The target is protein jag from Bacillus coahuilensis.

Target sequence: MEKKERLAELVVDYLHGIMKELGVEGTTHIEETPGNMVISLTTNESKGLLAKNGQALYAVEQLLQAKINHHSERFMTCEFDVNRWKENRRKKVEELARSSADKALELNRKVYLDPLPPLERKWVHHALTGRVDIETTSEGKDPRRFVIIKPTSLNS

Starting minibinder sequence: QDDEKAKKEEKDEFDRAFRRITARIIKEGKREMKREEEKAKKKGDHDGVKKVKEKFIMRALTEIAEQFKQLLKELEADKRRIREEQ

All structures and binding outcomes described here are computed, not measured.

The binder carrying K11Q is predicted to match the starting design in binding. K11, on the binder's first helix, only grazes target H70 and H71, whereas Q11 rests against H70 and hydrogen-bonds to its backbone. The added bond brings no evident advantage, and the substitution is not kept.

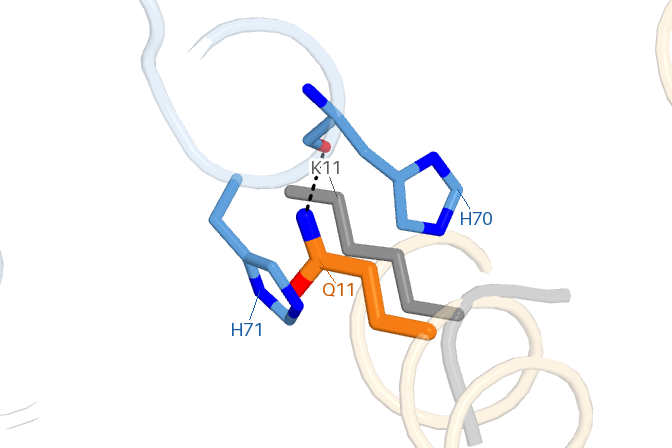
K11Q beside target H70 and H71, with the old side chain in gray, the new one in orange and target residues in blue. In every panel, a dashed line is a polar contact in that particular model; the description keeps to bonds found in a majority of the models.

The K53L/I57M variant is modelled as a far worse binder than the starting design, which remains the best design so far. On the binder's second helix, K53 originally hydrogen-bonds to the backbone of target G23 and forms a salt bridge with E45, while binder I57 sits against target L22, V24 and G48. The variant cannot be placed reliably on the target. A longer, more flexible methionine may fit poorly at position 57, but the two effects are not separated.

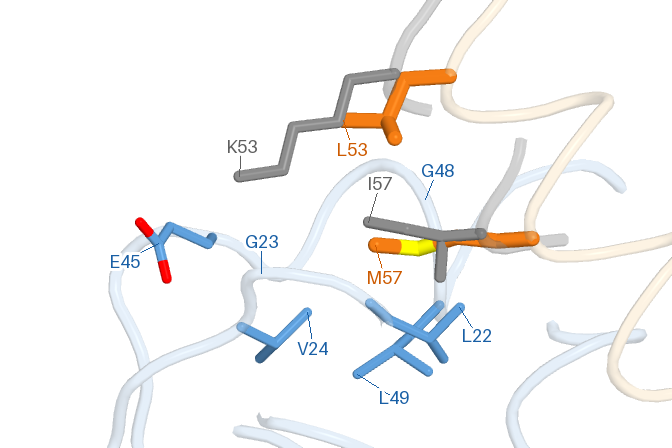
K53L/I57M with target L22, G23, V24, E45, G48 and L49.

According to the model, D15H/L61M sharply lowers affinity. Binder H15 hydrogen-bonds to target K67 and H71 but lacks the salt bridge that D15 makes with K67. Binder L61 occupies a hydrophobic patch formed by target M19, L22, L49, A56 and V60; methionine reaches I18 but leaves M19 and L49, and binder I26 also loses target L22. Either the missing charge or the rearranged packing could be responsible, and both substitutions are dropped.

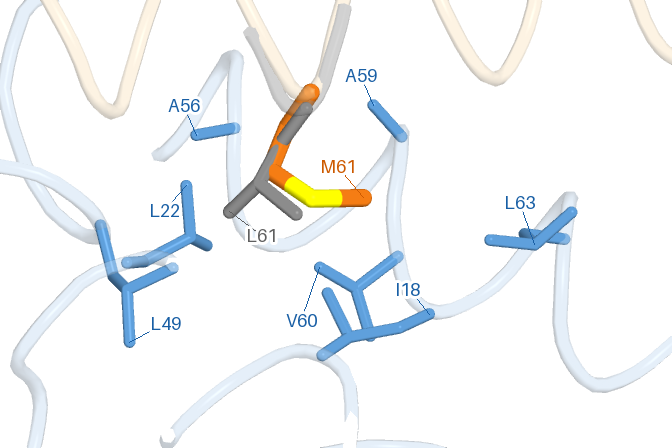
L61M among target I18, L22, L49, A56, A59, V60 and L63.

Against the best design so far, I26K/K69T loses heavily on predicted binding. I26, on the binder's first helix, lies against target E21 and L22; lysine forms a salt bridge with E21 but gives up L22. Binder position 69 only brushes target Q62 with either side chain. An ion pair may be poor compensation for hydrophobic contact, although a cost from K69T cannot be excluded.

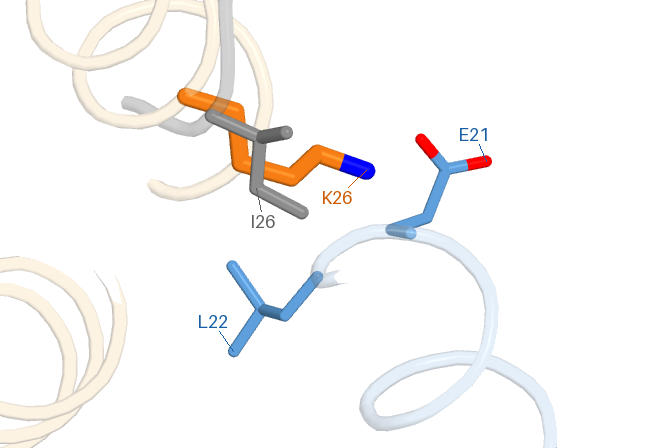
I26K beside target E21 and L22.

The E54D variant is expected to bind about as strongly as the best design so far. On the binder's second helix, the shorter acid preserves contact with target K47 and G48 and adds a hydrogen bond to the G48 backbone. The site seems to accept either length, and E54 stays.

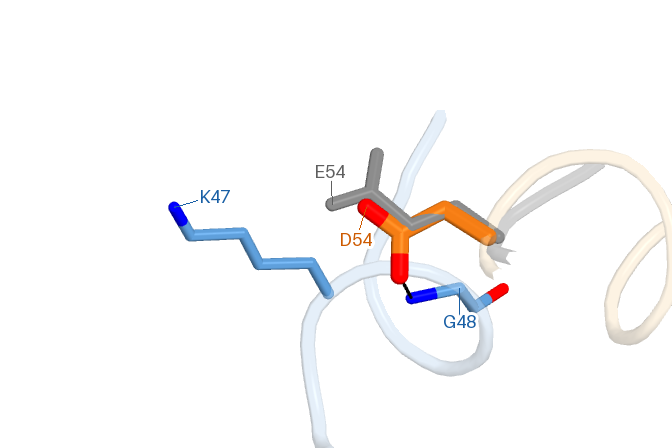
E54D beside target K47 and G48.

With K73A, the binder matches the best design so far in computed binding. Neither lysine nor alanine at this second-helix position makes a lasting contact with the target, which probably explains the tie. The substitution is not kept.

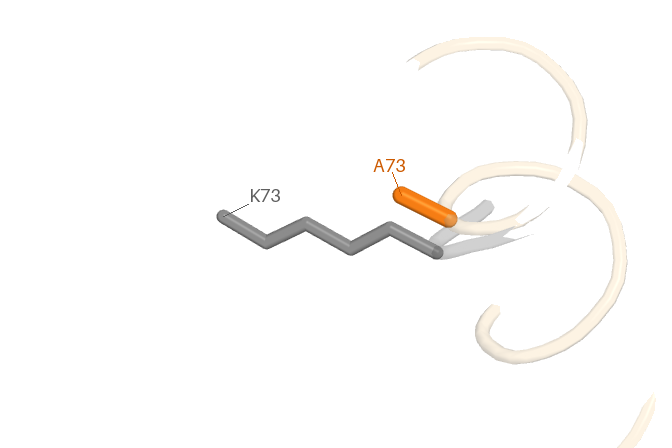
K73A, with no target residue near enough to be drawn.

The F14G/K53H variant is predicted to be about as good a binder as the best design so far. Removing the ring of binder F14 nearly abolishes its contact with target H70. Binder H53 hydrogen-bonds to the backbone of target L22, replacing the lysine's links to G23 and E45. Neither the ring nor that salt bridge appears essential in this background, though the pair is not adopted.

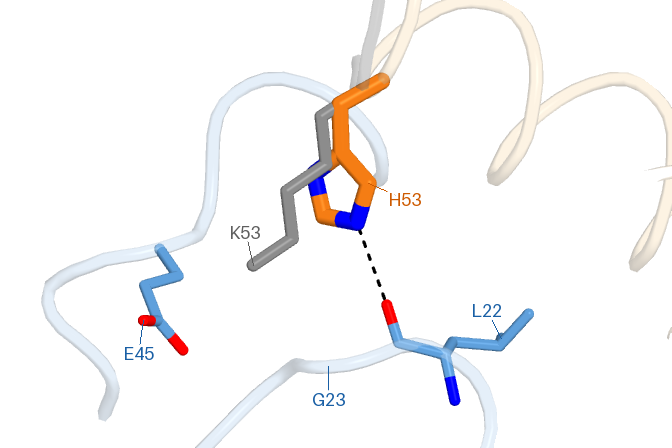
K53H with target L22, G23 and E45.

In the model, I57Y/L75T greatly lowers affinity. Binder I57 normally nestles against target L22, V24 and G48, while binder L75 scarcely reaches target H70. No dependable bound arrangement emerges for the variant. Tyrosine may be too bulky for this site, in keeping with the poor result for the variant containing I57M, but neither replacement is tested alone.

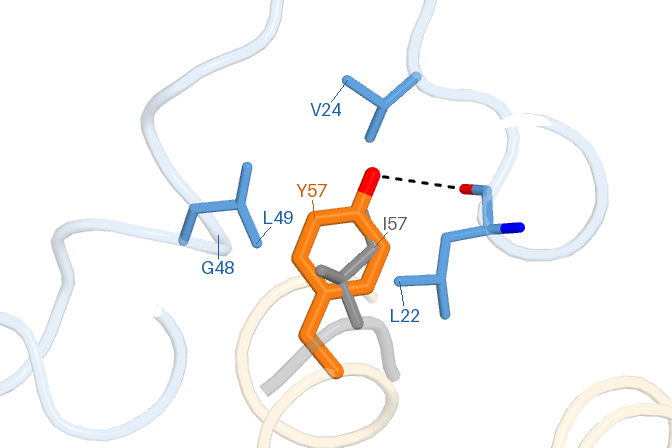
I57Y with target L22, V24, G48 and L49.

Against the best design so far, K69L/L72Y ties on predicted binding. On the binder's second helix, L69 makes fuller contact with target Q62 than lysine does, while Y72 loses the leucine's marginal contact with target A66. Both positions seem peripheral, and the original residues stay.

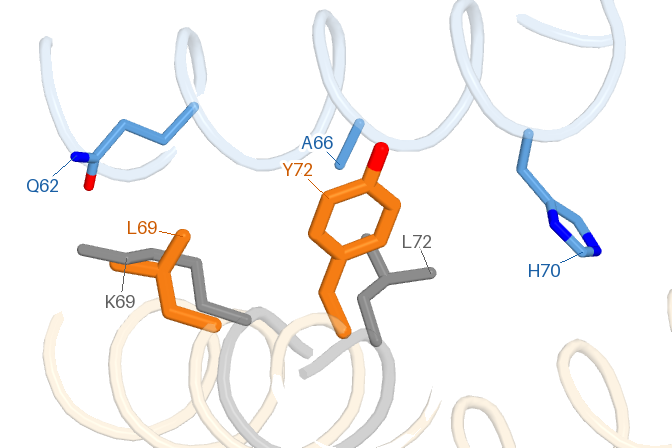
K69L/L72Y with target Q62, A66 and H70.

The F18Q variant is expected to bind more strongly than the best design so far. F18, on the binder's first helix, lies against target Y14 and L63. Glutamine keeps contact with Y14 and hydrogen-bonds to both Y14 and target K67, suggesting that an amide suits these polar groups better than a phenyl ring does. Nearby, binder E10 gains a backbone hydrogen bond to target H70 and binder F14 settles against target A66 and K67, although binder L61 loses target L49. F18Q is carried forward.

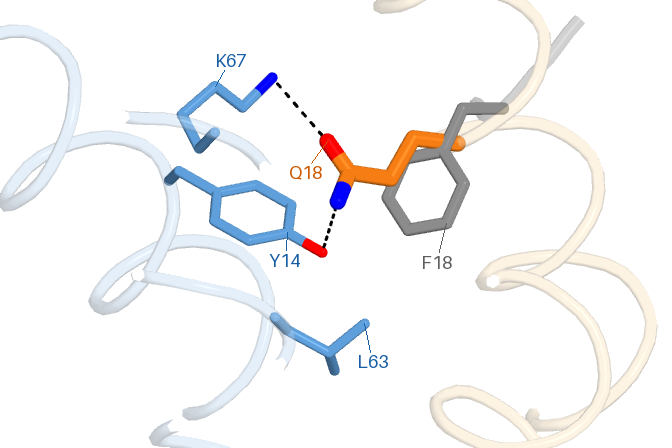
F18Q with target Y14, L63 and K67.

Added to F18Q, K11Q gives a binder predicted to match the best design so far. Binder K11 already lies against target H70 and H71 in this background. Glutamine preserves both contacts and again bonds to the H70 backbone without evident benefit, so K11 stays.

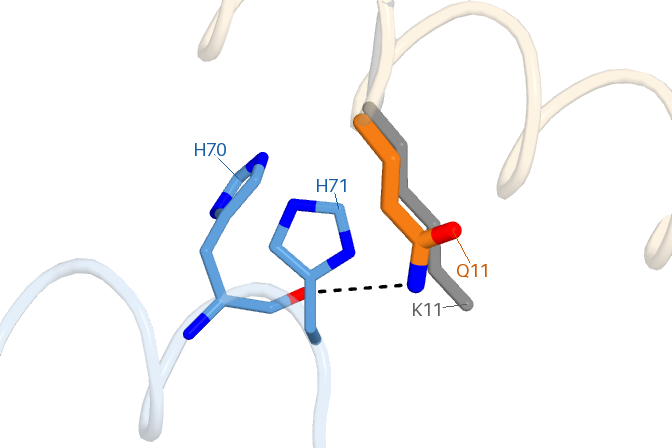
K11Q beside target H70 and H71.

The K69Q variant is modelled as about equal in binding to the best design so far. Binder K69 only skims target Q62, D142 and P143, and glutamine makes no persistent contact. Binder F14 also loses target K67. These contacts seem to contribute little, and the substitution is not kept.

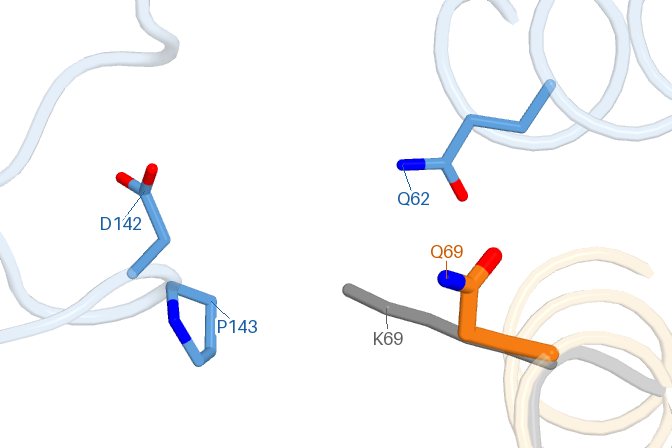
K69Q with target Q62, D142 and P143.

According to the model, K11Q/E54D leaves affinity essentially unchanged. Binder Q11 still meets target H70 and H71, and binder D54 still meets target K47 and G48. Neither forms the backbone hydrogen bond seen when it is introduced separately. The design with F18Q alone remains the best so far.

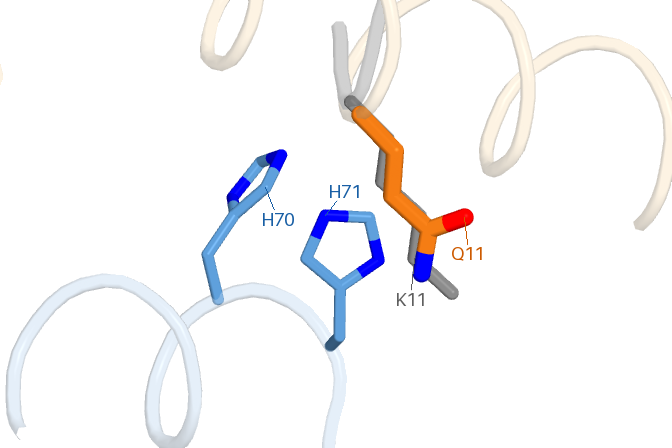
K11Q, from the K11Q/E54D variant, with target H70 and H71.

Against the best design so far, E10T/I57V is a predicted tie. Binder T10 retains the backbone hydrogen bond to target H70 but no longer packs against it. Binder V57 keeps target L22, V24 and G48 and loses L49, which binder L61 picks up along with target M19. A smaller branched residue may be tolerated because its neighbor compensates. Neither substitution is kept.

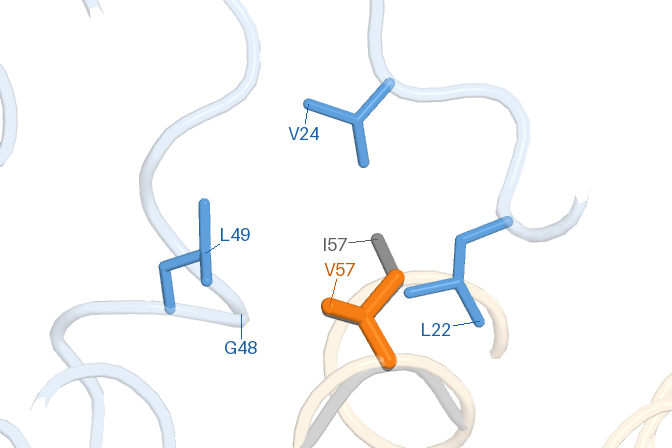
I57V with target L22, V24, G48 and L49.

The K11Q/L71W variant is expected to bind more strongly than the best design so far, and both substitutions are kept. Binder Q11 contacts target H70 and H71 as lysine does, and position 71 on the binder's second helix has no stable target contact before or after. Elsewhere, binder Q18 exchanges its hydrogen bond to target Y14 for one to the backbone of target L63, binder T22 bonds to Y14, and binder F68 loses target A66. Because K11Q alone ties, the gain seems to need W71, by itself or together with Q11, but the contacts do not reveal how it acts.

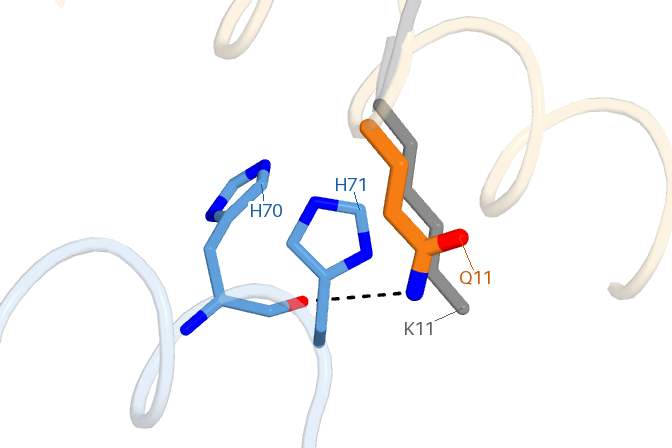
K11Q, from the K11Q/L71W variant, with target H70 and H71.

The best design overall is K11Q/F18Q/L71W, which has a confidently modelled interface and is predicted to bind far better than the starting design.

Final sequence: QDDEKAKKEEQDEFDRAQRRITARIIKEGKREMKREEEKAKKKGDHDGVKKVKEKFIMRALTEIAEQFKQWLKELEADKRRIREEQ

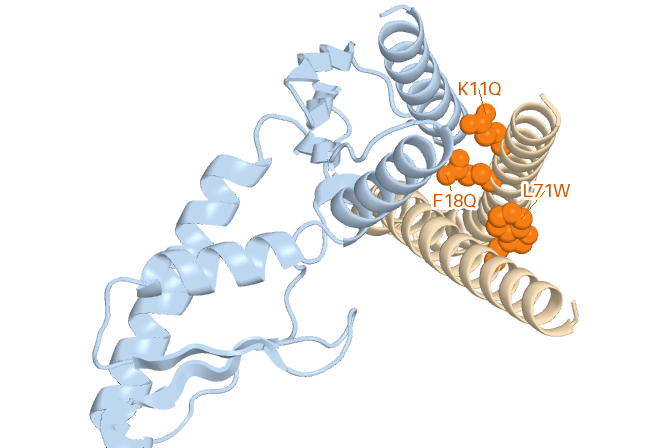
The final complex, with the target in pale blue, the binder in pale orange and the substituted side chains as orange spheres.

For this target, the predictions favor a binder that combines hydrophobic packing with an adjoining polar region. Binder I26, F56, I57 and L61 gather around target L22, while binder I64, A65 and F68 cover target L63. Position 57 suits a compact branched residue, isoleucine or valine, and position 61 is best left as leucine. On the binder's first helix, the predictions favor glutamine over phenylalanine at 18, beside target Y14 and K67, with binder D15 retained to pair with K67. Tryptophan at binder position 71 is favored alongside Q11, apparently indirectly, whereas the changes tried at 54, 69, 72 and 73 offer no predicted gain. The changes to avoid, each inferred from paired substitutions, are longer or bulkier residues at binder position 57, methionine at 61, lysine at 26 and loss of the acid at 15.